# Nanobody design against a MoaD family protein

The target is a MoaD family protein from a Candidatus Helarchaeota archaeon.

Target sequence: MSKVKFLFFSSLQDLTQSNTIEININGTVKDALDLIFELYGDPLKNRVFDQNSGKIKRYIIVAVNRKDIRHLNGLDTNLNEGDEISLLPAAAGG

Starting nanobody, numbered sequentially along the chain: QVQLVESGGGLVQAGGSLRLSCAASGFKISNNVMRWYRQAPGKEREWVAAILKRSVDTYYADSVKGRFTISRDNAKNTVYLQMNSLKPEDTAVYYCNVEIRISPHDEYDYWGQGTQVTVSA

Modelled complex:
Amino acid sequence: MSKVKFLFFSSLQDLTQSNTIEININGTVKDALDLIFELYGDPLKNRVFDQNSGKIKRYIIVAVNRKDIRHLNGLDTNLNEGDEISLLPAAAGG
Amino acid sequence: QVQLVESGGGLVQAGGSLRLSCAASGFKISNNVMRWYRQAPGKEREWVAAILKRSVDTYYADSVKGRFTISRDNAKNTVYLQMNSLKPEDTAVYYCNVEIRISPHDEYDYWGQGTQVTVSA
Repeated sequence: MSKVKFLFFSSLQDLTQSNTIEININGTVKDALDLIFELYGDPLKNRVFDQNSGKIKRYIIVAVNRKDIRHLNGLDTNLNEGDEISLLPAAAGG
Repeated sequence: QVQLVESGGGLVQAGGSLRLSCAASGFKISNNVMRWYRQAPGKEREWVAAILKRSVDTYYADSVKGRFTISRDNAKNTVYLQMNSLKPEDTAVYYCNVEIRISPHDEYDYWGQGTQVTVSA
């Protein structure tokens, strides 16, 4: 198990009532996202994830240590102890 | 049939404590993530706390950390919210919630009727 921190930004904080949380997880970004979707329920999941395509919605940026996961291994990006995962809405120009 | 019934709300002075209960029927709370939400007058319903399935891992909204504790009693199929050091801004209707997956594509969202907590200055 690795201790990983989520950072929530902008309107996502309304759904989590938290700026950050720490979780213990083994695995990838997908595993960590699944855990927070269980914690916060469909309001967060539906805002972040497109169930039909199986992808993160294009208006949402997911970053590990300030690097967008699209430039890493996407949802399969491995997580390590102390990693920080950021969830933030992209600018409306998307 | 799935049912959630909250109780334990009431009027309390600031600094006081209350313990809310959520009695569940029609499913086992140990198999599901259980959550508390609250809604103050004129505000949207906000997430307060959650407890993971088959676990004692708990998570809290920033505004209640250190004051509120979510727990469960699997034998009584009941979830609790211990609320200490209450503040007037904790005044709200408190709701118990569960999302239950029936099939790979079907998930149902269940809510109790709520219990009123009023914290006076």

All structures and binding effects described here are computed predictions, not measurements.

## Ile100Leu

Predicted affinity decreases with Ile100Leu, so the starting nanobody remains the template, the best design so far. Neither side chain at this CDR3 position makes steady contact with the target, and the contacts leave the loss unexplained.

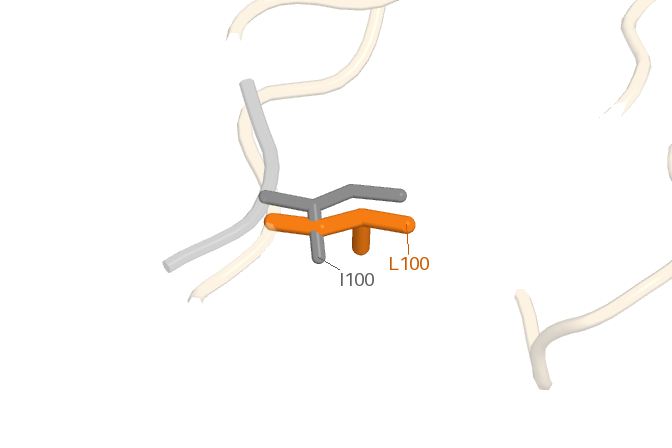
Ile100Leu, with no target residue near enough to draw; close-ups show old side chains in gray, new ones in orange and target residues in blue. Here and below, any dashes link polar atoms that lie close in one sampled model; some don't hold up in repeat predictions, and the text doesn't count them.

## Val56Pro + Glu107Lys

Computed binding goes up with Val56Pro + Glu107Lys, and both mutations enter the template. In CDR3, Glu107 places a negative charge near the target's Asp42, whereas lysine forms a salt bridge with it, despite lying near the target's positive Lys45. CDR2 position 56 has no stable target contact before or after. Turning repulsion into attraction is the likely explanation, although this step does not separate the mutations.

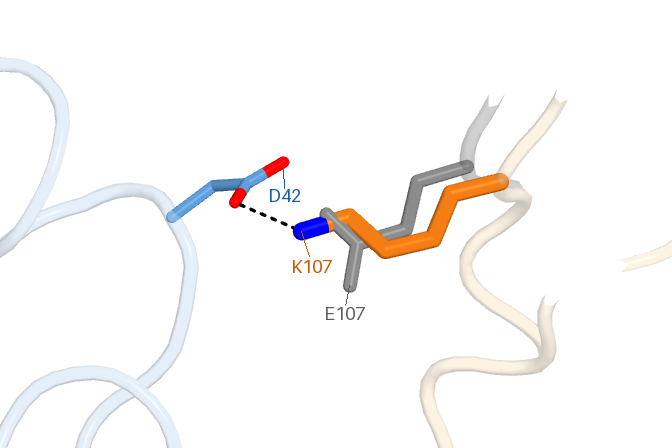
Glu107Lys beside target Asp42.

## Lys53Phe + Arg54Asn

Lys53Phe + Arg54Asn is predicted to be deleterious and is dropped. Lys53 in CDR2 forms a salt bridge with the target's helical Glu38, which uncharged phenylalanine cannot replace. Arg54 only grazes the target's Asn24, and asparagine loses even that. The missing salt bridge plausibly matters more.

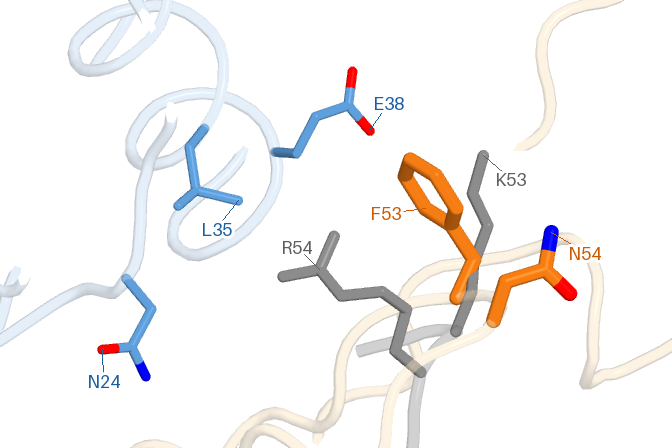
Lys53Phe + Arg54Asn with target Asn24, Leu35 and Glu38.

## Arg35Lys + Ala50Leu

With Arg35Lys + Ala50Leu, predicted affinity decreases sharply and the template stands. The variant has no reliably modelled binding position. In the template, Arg35 of CDR1 hydrogen-bonds to the backbone of target Glu38 and Leu39, while Ala50 of CDR2 brushes Leu39. Lysine keeps the charge but lacks arginine's broad, flat array of hydrogen-bond donors, and leucine may crowd the space alanine occupies. Either could be responsible.

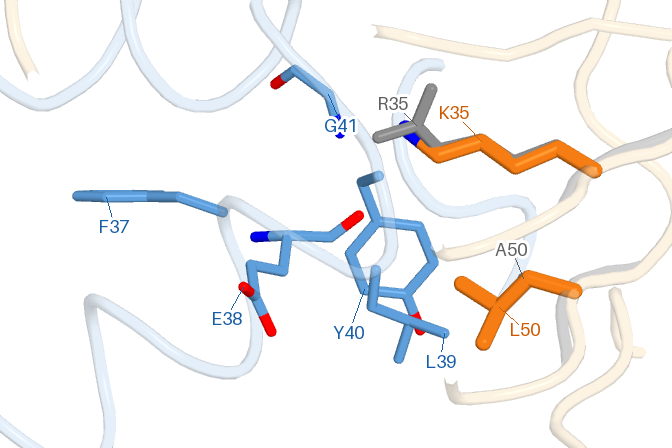
Arg35Lys + Ala50Leu laid onto the earlier design's pose, with target Phe37 through Gly41.

## Ile29Val + Ser30Tyr

Ile29Val + Ser30Tyr is predicted to be neutral, and the template is unchanged. Neither CDR1 position engages the target, even with the much larger tyrosine.

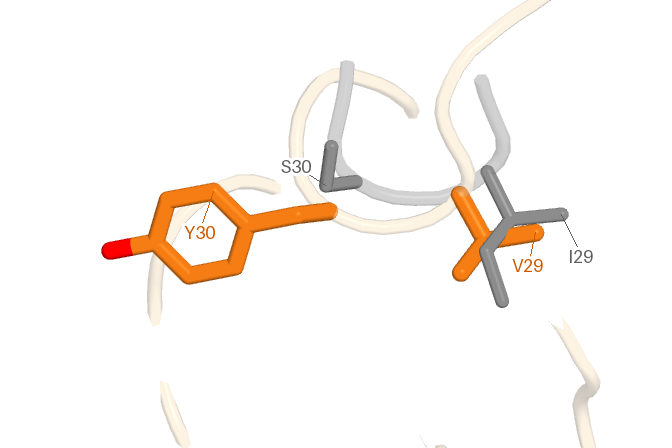
Ile29Val + Ser30Tyr, with no target residue close enough to show.

## Arg54Met + Glu99Tyr

Computed binding goes down with Arg54Met + Glu99Tyr, which is not kept. Methionine gives up Arg54's faint contact with target Asn24. In CDR3, Glu99 hydrogen-bonds to the backbone of target Asp42, whereas tyrosine only rests against that residue. The salt bridges from Lys53 to target Glu38 and from Lys107 to target Asp42 also disappear. These losses appear to outweigh any relief from moving a negative charge away from Asp42, though neither mutation is isolated.

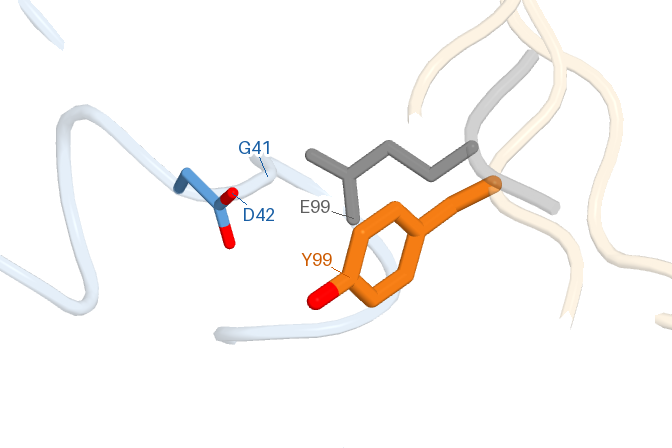
Glu99Tyr beside target Gly41 and Asp42.

## Val33Thr

Predicted affinity increases with Val33Thr, which joins the template. Valine at this CDR1 position lies against the target's Glu38. Threonine, similar in size and branching, keeps that contact and adds a hydrogen bond, so its hydroxyl seems a better match for the acidic neighbor. The nanobody's Leu52 and Lys53 also settle against Glu38, while Tyr60 loses a backbone hydrogen bond to target Ser18.

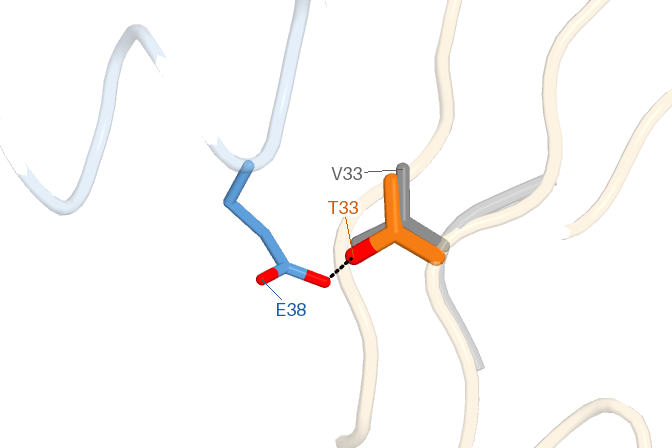
Val33Thr beside target Glu38.

## Lys53Arg + Glu99Asn

Lys53Arg + Glu99Asn lowers computed binding and is set aside. Arginine preserves the salt bridge to target Glu38 but not lysine's close packing. Asparagine hydrogen-bonds to target Asp42, but gives up Glu99's bond to that residue's backbone and its contact with target Gly41.

Elsewhere, the nanobody's Arg35 gains contact with target Tyr40 and Gly41, and its Tyr37 with target Pro43. Meanwhile, its Trp47, Leu52 and Tyr59 lose contact with target Gln17, Glu38 and Ile23, respectively. This suggests a shift into a less favorable fit.

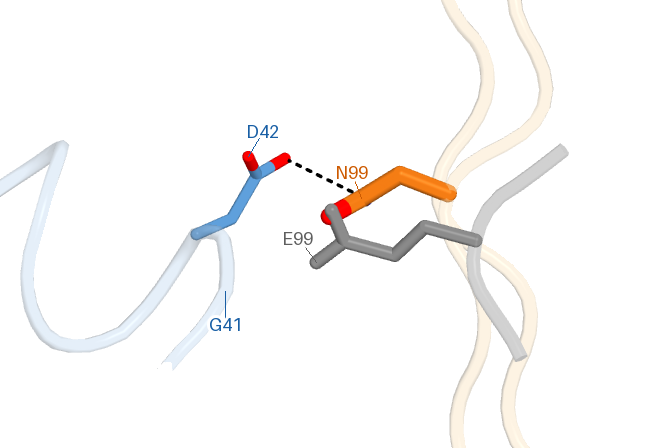
Glu99Asn with target Gly41 and Asp42.

## Ser30Tyr

On its own, Ser30Tyr leaves predicted affinity about the same and is not adopted. Neither serine nor tyrosine finds a steady partner on the target from this part of CDR1.

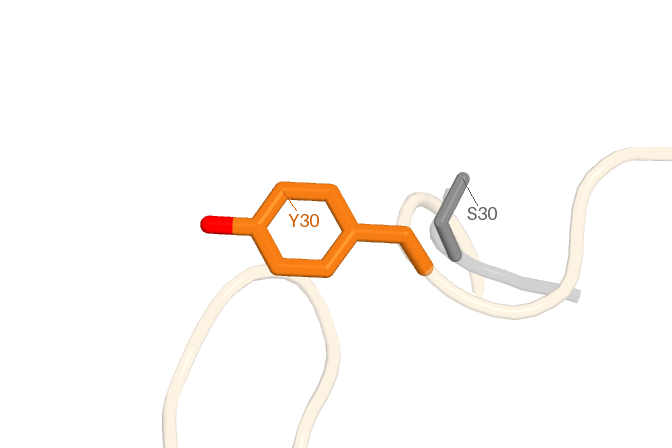
Ser30Tyr, with no target residue within drawing range.

## Asn32His

Computed binding holds level with Asn32His, so the template keeps asparagine. Although this CDR1 position adjoins Thr33, neither side chain makes lasting contact with the target.

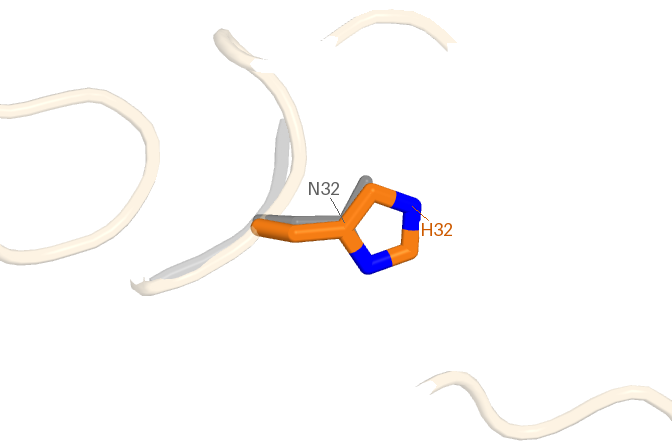
Asn32His, with no target residue nearby to display.

## Thr33Arg + Lys53Tyr

Thr33Arg + Lys53Tyr is predicted to be strongly deleterious and is rejected. No dependable bound arrangement emerges. The pair removes both Thr33's hydrogen bond and Lys53's salt bridge to target Glu38. Arginine could in principle pair with that glutamate, but it may be too long for a site that suits threonine. The share due to each mutation is unknown.

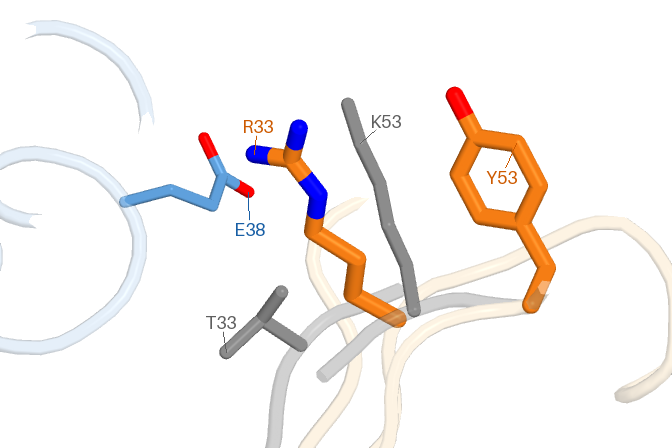
Thr33Arg + Lys53Tyr around target Glu38.

## Ile29Val

Ile29Val alone is predicted to be neutral, and the template stays as it is. Shortening this CDR1 side chain neither makes nor breaks a target contact, consistent with its earlier pairing with Ser30Tyr.

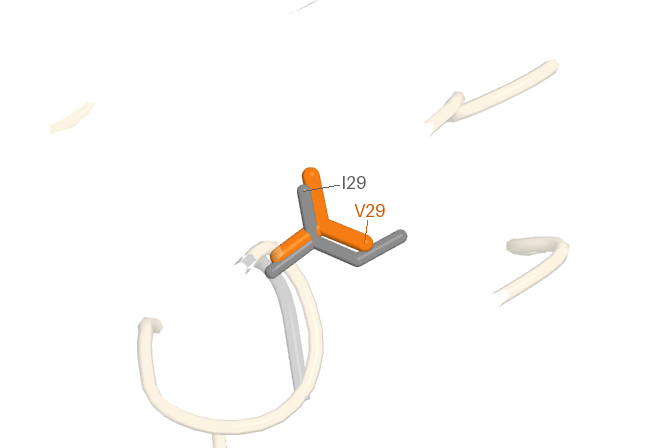
Ile29Val, with no target residue close enough to draw.

## Glu99Arg

Predicted affinity decreases steeply with Glu99Arg, so glutamate stays. Arginine packs against target Asp42 and forms a salt bridge with it, which looks attractive in isolation. However, the hydrogen bond to Asp42's backbone and the contact with target Gly41 vanish, as does Lys53's salt bridge to target Glu38. A backbone NH needs a hydrogen-bond acceptor, which glutamate offers and arginine's side chain does not. That pairing may matter more here than complementary charge.

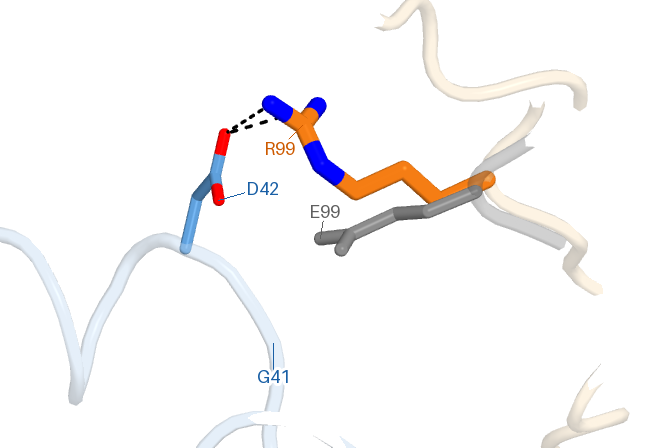
Glu99Arg next to target Gly41 and Asp42.

## Arg35Lys + Lys107Leu

Computed binding goes far down with Arg35Lys + Lys107Leu, and neither mutation is retained. The complex cannot be modelled with confidence. Leucine cannot supply Lys107's salt bridge to target Asp42, and lysine may not reproduce Arg35's bonds to the backbone of target Glu38 and Leu39. Both variants containing Arg35Lys fare poorly, which casts suspicion on it without isolating it.

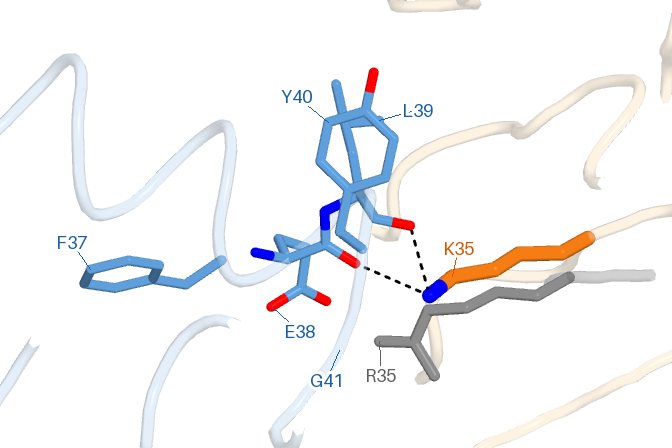
Arg35Lys with target Phe37 through Gly41.

## Glu99His

Glu99His is predicted to be highly deleterious, leaving the template in place. Histidine touches and hydrogen-bonds to target Asp42, but loses glutamate's backbone bond and its contact with target Gly41. The surrounding contacts of Arg35, Tyr37, Trp47, Leu52 and Tyr59 on the nanobody change just as they do with Lys53Arg + Glu99Asn. A mutation at position 99 is therefore enough to produce that rearrangement.

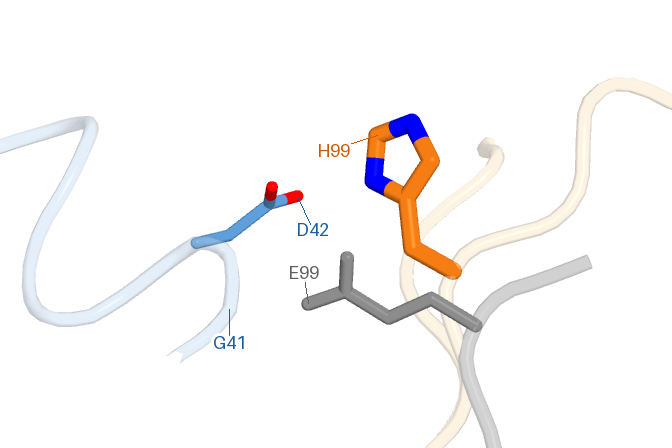
Glu99His alongside target Gly41 and Asp42.

## Glu99Ile

With Glu99Ile, computed binding goes down markedly, and the mutation is discarded. Isoleucine still touches target Gly41, but its nonpolar side chain cannot hydrogen-bond to Asp42. The nanobody's Arg35 and Ala50 gain packing against target Gly41 and Leu39. However, its Trp47 loses target Gln17, and both Leu52's contact and Lys53's salt bridge with target Glu38 go. Every replacement tried at position 99 lacks the bond to Asp42's backbone, suggesting that this bond helps position the wider interface.

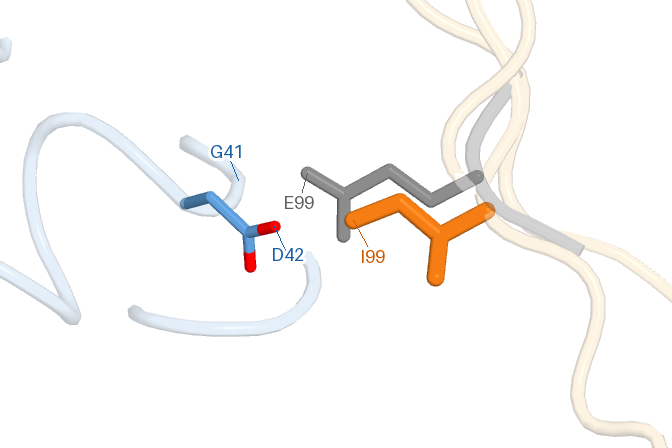
Glu99Ile near target Gly41 and Asp42.

## Thr33His + Arg35Val

Thr33His + Arg35Val brings a large decrease in predicted affinity and is not carried forward. The model finds no convincing placement on the target. Valine cannot make Arg35's hydrogen bonds to the backbone of target Glu38 and Leu39, and histidine is bulkier than the threonine that fits against Glu38. Disturbing both CDR1 contacts probably explains the loss.

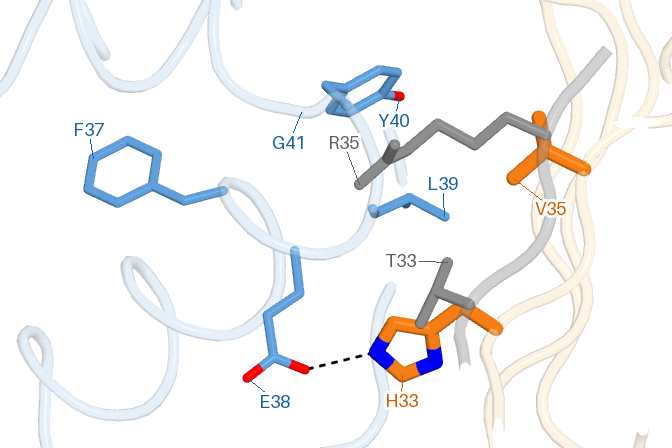
Thr33His + Arg35Val with target Phe37 through Gly41.

## Ser30Tyr + Asp109Ala

Ser30Tyr + Asp109Ala is predicted to be beneficial, and the pair enters the template. Neither position holds a target contact before or after. Elsewhere, Glu99 gains packing against target Asp42, and Tyr59 loses it against target Ile23. Since Ser30Tyr alone is predicted to be neutral on the same template, the CDR3 mutation Asp109Ala probably matters, alone or in combination. Removing a negative charge might suit this acidic target surface or adjust the loop, but the contacts do not establish a cause.

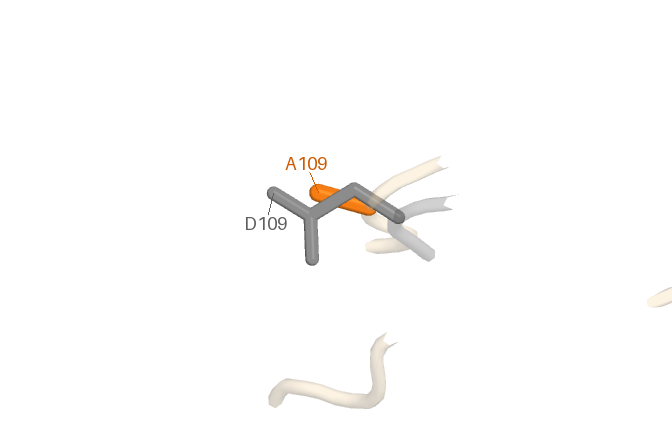
Asp109Ala, with no target residue near enough to show.

## Final design

The best design carries Ser30Tyr + Val33Thr + Val56Pro + Glu107Lys + Asp109Ala. Its predicted affinity is far higher than that of the starting nanobody, and its interface is modelled with confidence.

Final sequence: QVQLVESGGGLVQAGGSLRLSCAASGFKIYNNTMRWYRQAPGKEREWVAAILKRSPDTYYADSVKGRFTISRDNAKNTVYLQMNSLKPEDTAVYYCNVEIRISPHDKYAYWGQGTQVTVSA

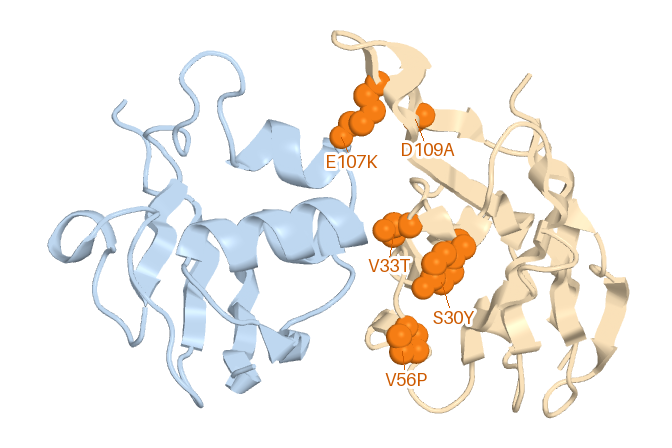
The final complex, with the target in pale blue, the nanobody in pale orange and side chains that differ from the start as orange spheres.

## What this target wants from a binder

The predictions favor a binder that grips target Glu38 through Asp42, where one helix ends and another begins. Target Glu38 suits a small hydroxyl side chain at nanobody position 33 and lysine at 53. The target's backbone takes hydrogen bonds from Arg35, Tyr37 and Trp47. At target Asp42, the favored combination is Glu99 for the backbone and Lys107 for the side chain.

Around this polar core, the nanobody's Leu52 covers target Leu35 and Leu39, Tyr59 meets Ile21 and Leu39, and Trp47 lies against Tyr40. Framework residues Glu46, Trp47, Ala61 and Asp62 hold the target loop from Gln17 to Asn19. These contacts are not tested by mutation.

The predictions argue against replacing Glu99, even though it sits near a like charge. They also disfavor variants that replace Arg35 or Lys53 or put a bulky residue at 33, although that evidence comes from paired mutations. Positions 29, 30 and 32 tolerate the changes tried, but lying outside the interface does not guarantee tolerance, as Ile100Leu shows.